User: The target is a DUF7683 domain-containing protein from an unclassified Streptomyces.

Target sequence: MIIYVVTEFDKATEELLSEVQLENPDGTELAQLFNEPLNTFVNSYPIGTKEAEALATRYGLKFDLTKNNYFLDPYSEGA

Starting minibinder: SKIDEYREELEEIKELAEEAIESGKGSPAVQRAREIVKDQAEFQIAILDELEQEDEVTEEMLETLEIIKKNIGGKKEKLRLLLKN

Computed backbone of the complex, before any changes:
Amino acid sequence: MIIYVVTEFDKATEELLSEVQLENPDGTELAQLFNEPLNTFVNSYPIGTKEAEALATRYGLKFDLTKNNYFLDPYSEGA
Amino acid sequence: SKIDEYREELEEIKELAEEAIESGKGSPAVQRAREIVKDQAEFQIAILDELEQEDEVTEEMLETLEIIKKNIGGKKEKLRLLLKN
């Protein structure tokens, strides 16, 4: 089973501020959003403006790209 | 070779993440993020080992290597942040 985690880091302090697991994720849609093949979509992906807008719309997340850096991490749970 | 070069980078990423996890420092969220980066590196190393077993260089192999090369950068950046936490 693959889960998808969004991490939020403060740009100035580089402190991890939050971690959120996406609910009911669509892995095909997410891979397409990040322009990655689904079968190799298993890395840490920086969330830019385009990705943040899509994730906010589809998953109700809030992003402040002027203050924070964000990553999306697909992760294989169950190993 | 490029496979050897990428493997070395991923092994270093894995080792640094493991050391940070073993330190026990950081919040539960930081520890989980470190585990994720470690497991991602292990997965990509396994992909490289599979590619190394092939006798011919294919277009598919070259595309996979470019994806790995690109994604190593992202992993290094996230690990750098996780080591400071």
């Amino acid at each position: 089973m693959i889960i998808y985690v969004v991490t939020e880091f403060d740009k100035a302090t580089e402190e991890l501020l939050s971690e959120v697991q996406l609910e009911n994720p669509d892995g095909t849609e997410l891979a397409q959003l990040f322009n990655e093949p689904l079968n190799t979509f298993v890395n840490s992906y920086p969330i830019g403006t385009k990705e943040a807008e899509a994730l906010a719309t589809r998953y109700g997340l809030k992003f402040d790209l002027t203050k924070n850096n964000y990553f999306l991490d697909p992760y294989s749970e169950g190993a | 070779s490029k496979i050897d070069e990428y493997r070395e980078e991923l092994e270093e990423i894995k080792e640094l993440a493991e050391e940070a996890i073993e330190s026990g420092k950081g919040s539960p969220a930081v520890q989980r993020a470190r585990e994720i980066v470690k497991d991602q590196a292990e997965f990509q190393i396994a992909i490289l080992d599979e590619l190394e077993q092939e006798d011919e260089v294919t277009e598919e192999m070259l595309e996979t290597l470019e994806i790995i090369k690109k994604n190593i950068g992202g992993k290094k950046e996230k690990l750098r942040l996780l080591l400071k936490n």

All structures and outcomes here are computed predictions, not laboratory measurements.

What happens on swapping binder lysine 78 to glutamate?

Model: Lys78 forms a salt bridge with target Asp73, hydrogen-bonds to Thr7 and lies against Ser44 and Phe71. The swap is predicted to be damaging. No reliable pose emerges, plausibly because glutamate repels Asp73. The start remains the reference, the best design so far, on which each swap is made.

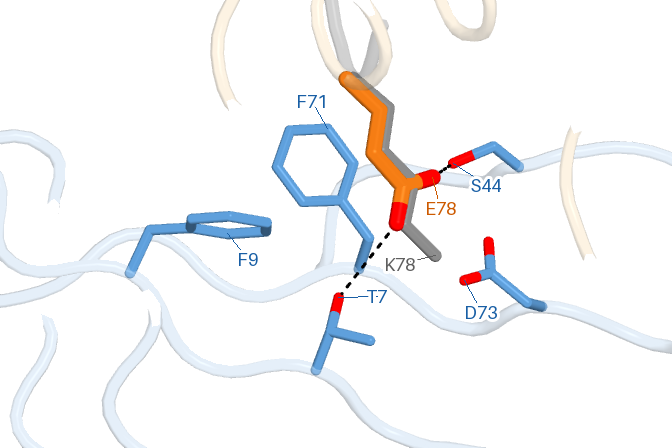
Lysine 78 (gray, old) to glutamate (orange, new), with target Thr7, Phe71 and Asp73 (blue). Each close-up shows one of several predicted models, with close polar atoms joined by dashes; the text counts only contacts that most of the models share.

User: And binder lysine 75 to tyrosine?

Model: Lys75 hydrogen-bonds to target Asn43. Computed binding goes down. The ring may fit poorly where a flexible chain reaches, but the pose is too uncertain to tell.

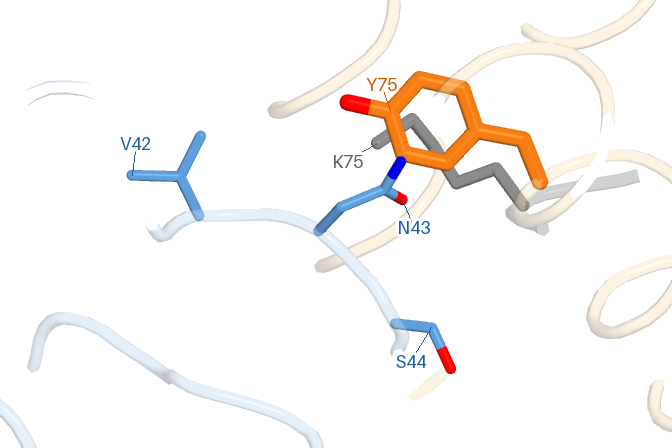
Lysine 75 to tyrosine, with target Val42, Asn43 and Ser44.

User: What about glutamine 44 to serine, in the binder's second helix?

Model: Gln44 also hydrogen-bonds to target Asn43. The swap is predicted to be tolerated, without displacing the reference. The shorter serine only grazes Asn43, suggesting that this bond contributes little.

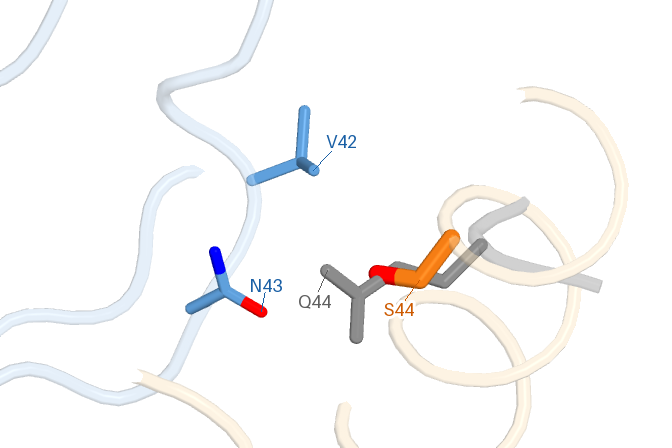
Glutamine 44 to serine, with target Val42 and Asn43.

User: How does binder aspartate 39 to tryptophan fare?

Model: Asp39 rests against target Tyr75 and hydrogen-bonds to it. The modelled interface improves greatly, and this design becomes the reference. Trp39 spreads across target Ile2, Val42, Tyr75 and Ser76, while binder Arg32 gains a hydrogen bond to target Gln21. The broad ring probably buries hydrophobic surface that aspartate cannot cover.

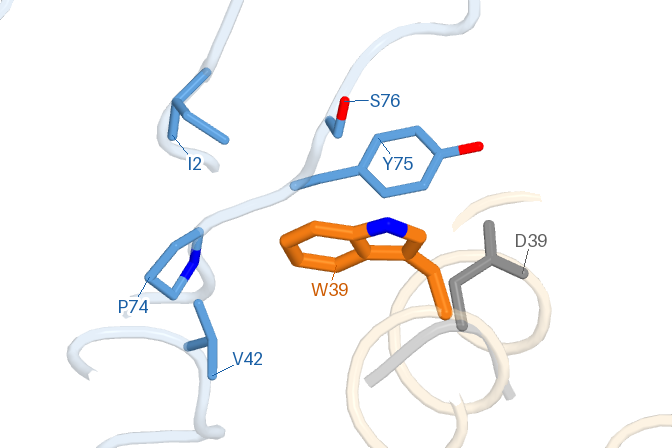
Aspartate 39 to tryptophan, with target Ile2, Val42 and Tyr75.

User: And lysine 70 to glutamate, in the binder's third helix?

Model: Lys70 forms a salt bridge with target Glu36. Predicted affinity is about the same, so the reference stands. Glu70 has no lasting target contact; perhaps the bridge is too exposed to water to be worth much.

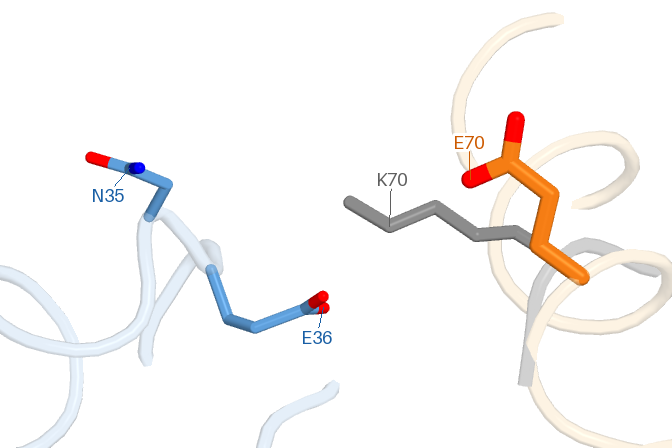
Lysine 70 to glutamate, with target Asn35 and Glu36.

User: What of binder isoleucine 67 to leucine together with asparagine 85 to glutamine?

Model: Ile67 touches target Pro37. Asn85, at the binder's end, contacts target Glu15 and hydrogen-bonds to the backbone of Glu14 and Leu16. Computed binding goes up, and both swaps enter the reference. Those contacts persist, and Gln85 also leans on target Leu16. Its longer reach may help, though neither swap can be credited separately.

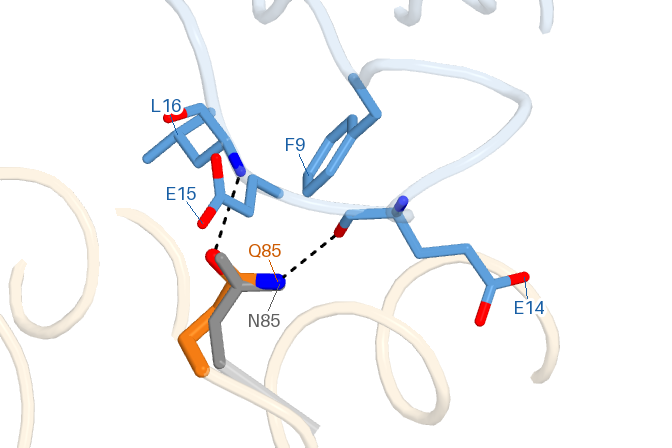
Asparagine 85 to glutamine, with target Glu14, Glu15 and Leu16.

User: What does binder glycine 74 to arginine do?

Model: Gly74 hardly reaches target Ser44 and Phe71. The swap is predicted to be advantageous and is carried forward. Arg74 lies against target Pro46 and forms a salt bridge with Glu36, which loses its hydrogen bond to binder Asn71. The long, positive side chain likely fills unused space while complementing the acid.

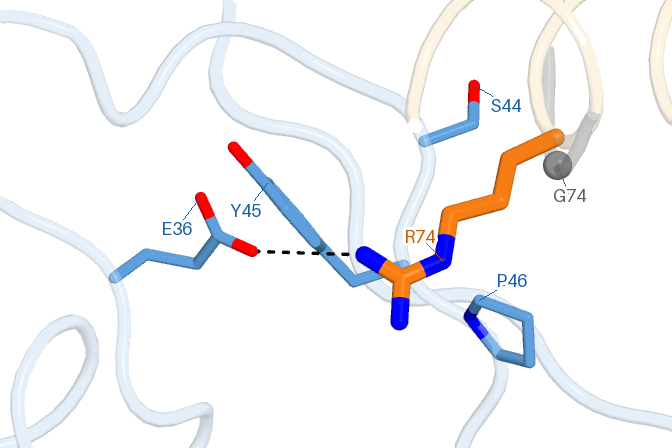
Glycine 74 to arginine, with target Glu36 and Pro46.

User: And binder glutamate 35 to serine?

Model: Glu35 only brushes target Tyr75. Predicted affinity is lower than for the reference. Serine makes the same marginal contact, so the contacts do not explain the drop.

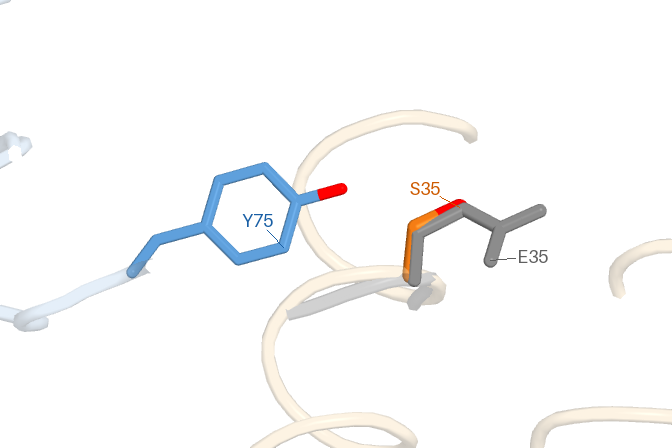
Glutamate 35 to serine, with target Tyr75.

User: How about binder phenylalanine 43 to tyrosine?

Model: Phe43 sits against target Val42. Computed binding is essentially unchanged, and the reference keeps phenylalanine. Tyrosine also meets Val42, its hydroxyl apparently adding nothing.

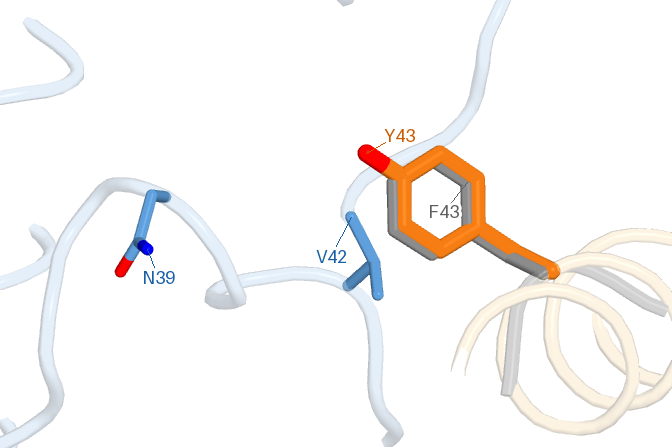
Phenylalanine 43 to tyrosine, with target Asn39 and Val42.

User: What follows from binder isoleucine 36 to leucine?

Model: Ile36 nestles against target Val5, Asp73 and Tyr75. The modelled interface deteriorates sharply. Leucine retains only Tyr75. The two side chains are equal in size but branch differently, so shape probably matters here.

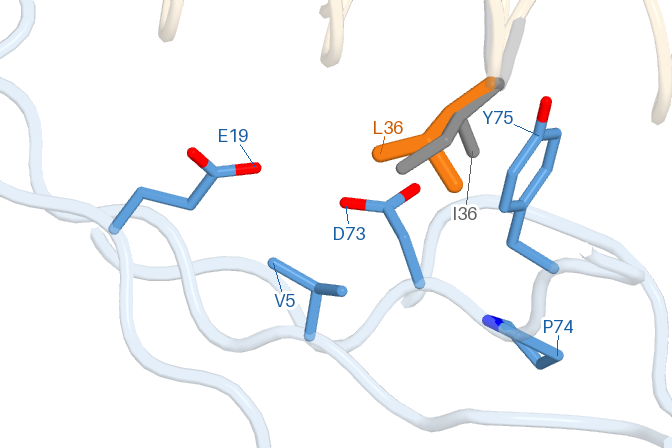
Isoleucine 36 to leucine, with target Val5, Asp73 and Tyr75.

User: And a design combining glutamine 40 to alanine with leucine 81 to isoleucine?

Model: Binder Gln40 hydrogen-bonds to target Ser44 and Asp73 and to the backbone of Asn43, Ser44 and Pro74. Binder Leu81 contacts target Phe9, Glu14 and Phe71. Predicted affinity is far lower. Ala40 touches only target Val42, and Ile81 no longer reaches Phe71. The lost hydrogen bonds, the looser packing or both could be responsible.

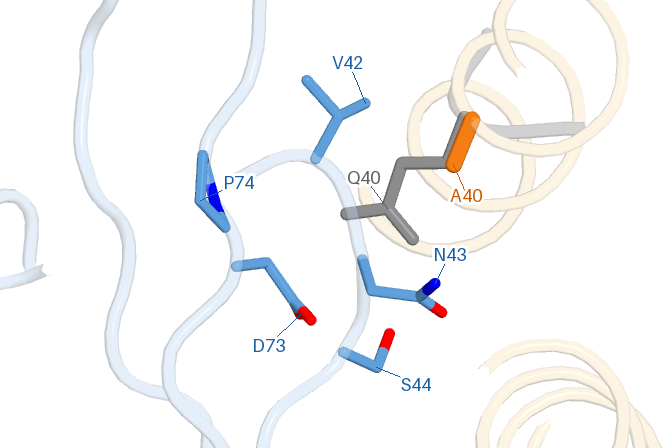
Glutamine 40 to alanine, with target Asn43, Ser44, Asp73 and Pro74.

User: What about binder lysine 75 to glutamine?

Model: In the reference, Lys75 still hydrogen-bonds to target Asn43. This swap is predicted to be damaging. Glutamine touches Asn43 without that bond, and binder Ile47 and Arg74 lose contact with target Thr40 and Pro46, respectively. Since tyrosine also fares worse, lysine's reach or charge seems to matter.

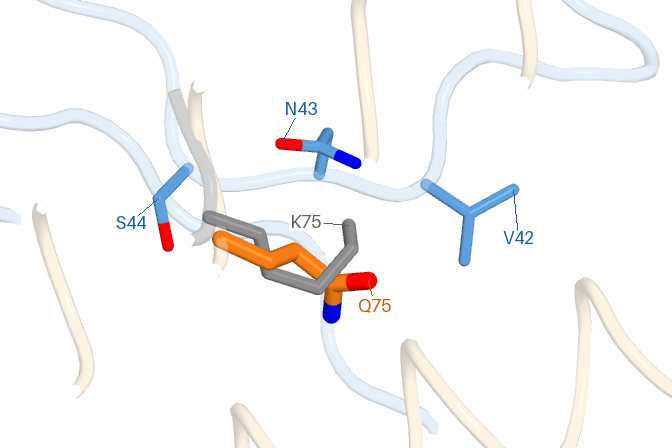
Lysine 75 to glutamine, with target Val42, Asn43 and Ser44.

User: How does binder isoleucine 36 to arginine do alongside glutamine 44 to leucine?

Model: Ile36 contacts target Val5, Asp73 and Tyr75, and Gln44 bonds to target Asn43. Computed binding goes down steeply. Arg36 gains a salt bridge with target Glu19 but leaves Asp73, while Leu44 trades the hydrogen bond for contact with target Val42. The earlier single swaps point toward position 36, though this pair cannot establish the cause.

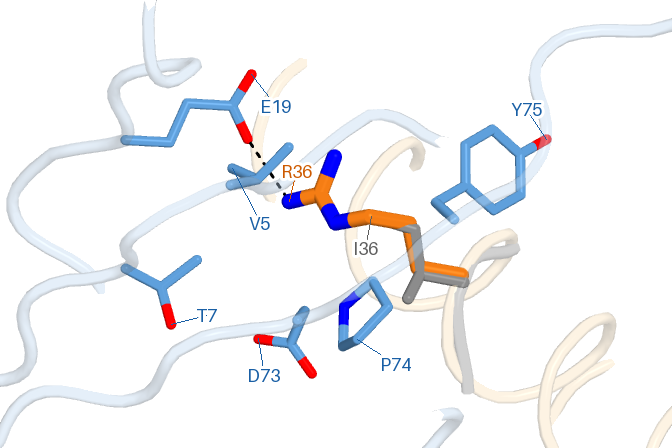
Isoleucine 36 to arginine, with target Val5, Glu19, Asp73 and Tyr75.

User: And binder arginine 74 to leucine with lysine 84 to threonine?

Model: Arg74 and Lys84 form salt bridges with target Glu36 and Glu14, respectively. The modelled interface deteriorates severely. Leu74 still touches target Pro46, but both bridges vanish and Thr84 has no stable partner. Losing positive charge opposite these acids is a likely cause, with each swap's share unknown.

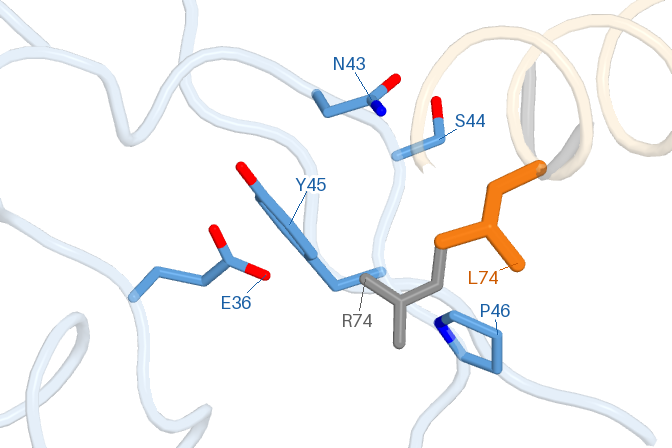
Arginine 74 to leucine, with target Glu36 and Pro46.

User: What does binder phenylalanine 43 to threonine do?

Model: Phe43 rests on target Val42. Predicted affinity is higher, making this design the reference. Thr43 keeps that contact, and binder Leu67 and Asn71 now engage target Glu36, although binder Gln44 and Lys70 lose their polar links. A side chain smaller than either aromatic ring may let the helices settle more favorably.

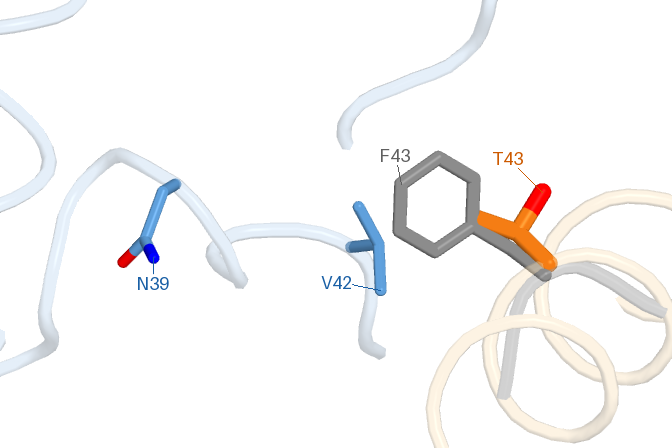
Phenylalanine 43 to threonine, with target Asn39 and Val42.

User: What about binder leucine 81 to phenylalanine?

Model: Leu81 lies among target Phe9, Glu14 and Phe71. The swap is predicted to be very damaging. Phe81 misses Phe71, and binder Ala29 and Val30 lose contact with target Glu19 and Leu16. The rigid ring may be too bulky to seat properly.

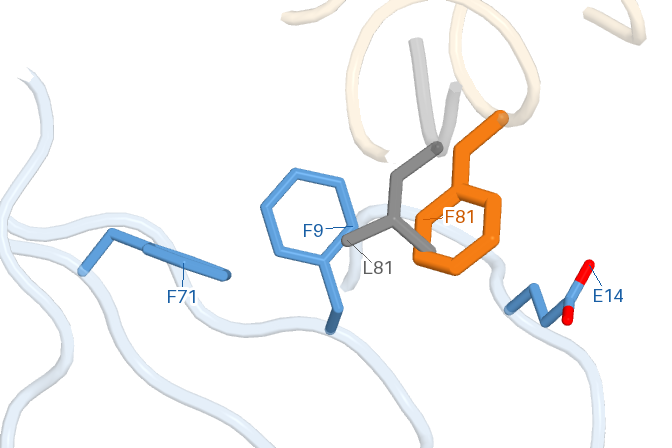
Leucine 81 to phenylalanine, with target Phe9, Glu14 and Phe71.

User: And binder leucine 81 to methionine?

Model: Again leucine starts against target Phe9, Glu14 and Phe71. Computed binding goes down, though less than with phenylalanine. Methionine keeps these partners, but binder Asn71 loses its bond to target Glu36, and binder Lys78 its contact with target Ser44. The flexible chain probably mimics leucine's shape only imperfectly.

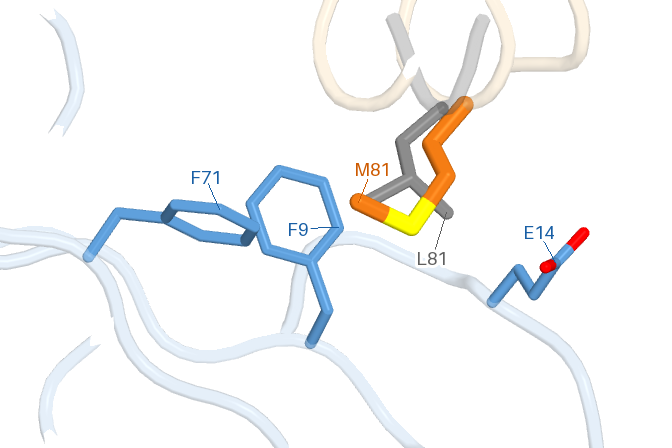
Leucine 81 to methionine, with target Phe9, Glu14 and Phe71.

User: Which design is best overall?

Model: It combines aspartate 39 to tryptophan, phenylalanine 43 to threonine, isoleucine 67 to leucine, glycine 74 to arginine and asparagine 85 to glutamine. Its predicted affinity is far higher than the start's, and its interface is modelled with confidence.

Final sequence: SKIDEYREELEEIKELAEEAIESGKGSPAVQRAREIVKWQAETQIAILDELEQEDEVTEEMLETLELIKKNIGRKKEKLRLLLKQ

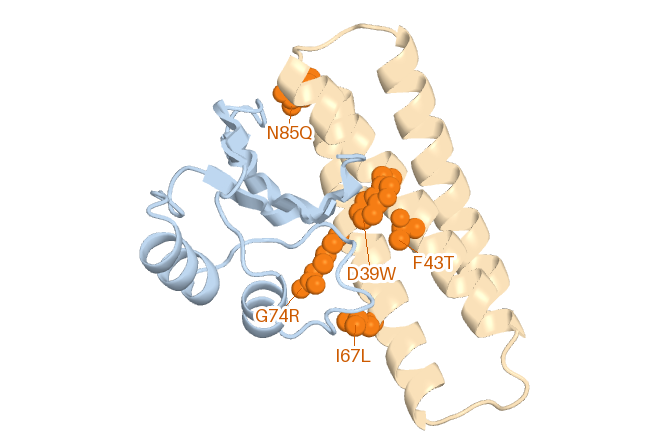
The final complex, with the target pale blue, the binder pale orange and side chains that differ from the start as orange spheres.

User: So what does this target want from a binder?

Model: On the binder's second helix, the predictions favor isoleucine at 36 against target Val5, Asp73 and Tyr75, tryptophan at 39 over target Ile2, Val42 and Tyr75, and threonine rather than a ring at 43. Binder Gln40 supplies a hydrogen-bond network, though its value is never isolated.

On the third helix, they favor positive side chains: Arg74 facing target Glu36, Lys75 reaching target Asn43 and Lys78 pairing with target Asp73. Leucine at 81 suits target Phe9 and Phe71. Support for binder Leu67, Lys84 and Gln85 comes only from paired swaps, while positions 44 and 70 each tolerate losing a polar contact.

The predictions argue against reversing the charge at binder position 78, replacing Lys75, putting serine at 35, or reshaping Ile36 or Leu81, where even a similar hydrophobic side chain lowers computed binding.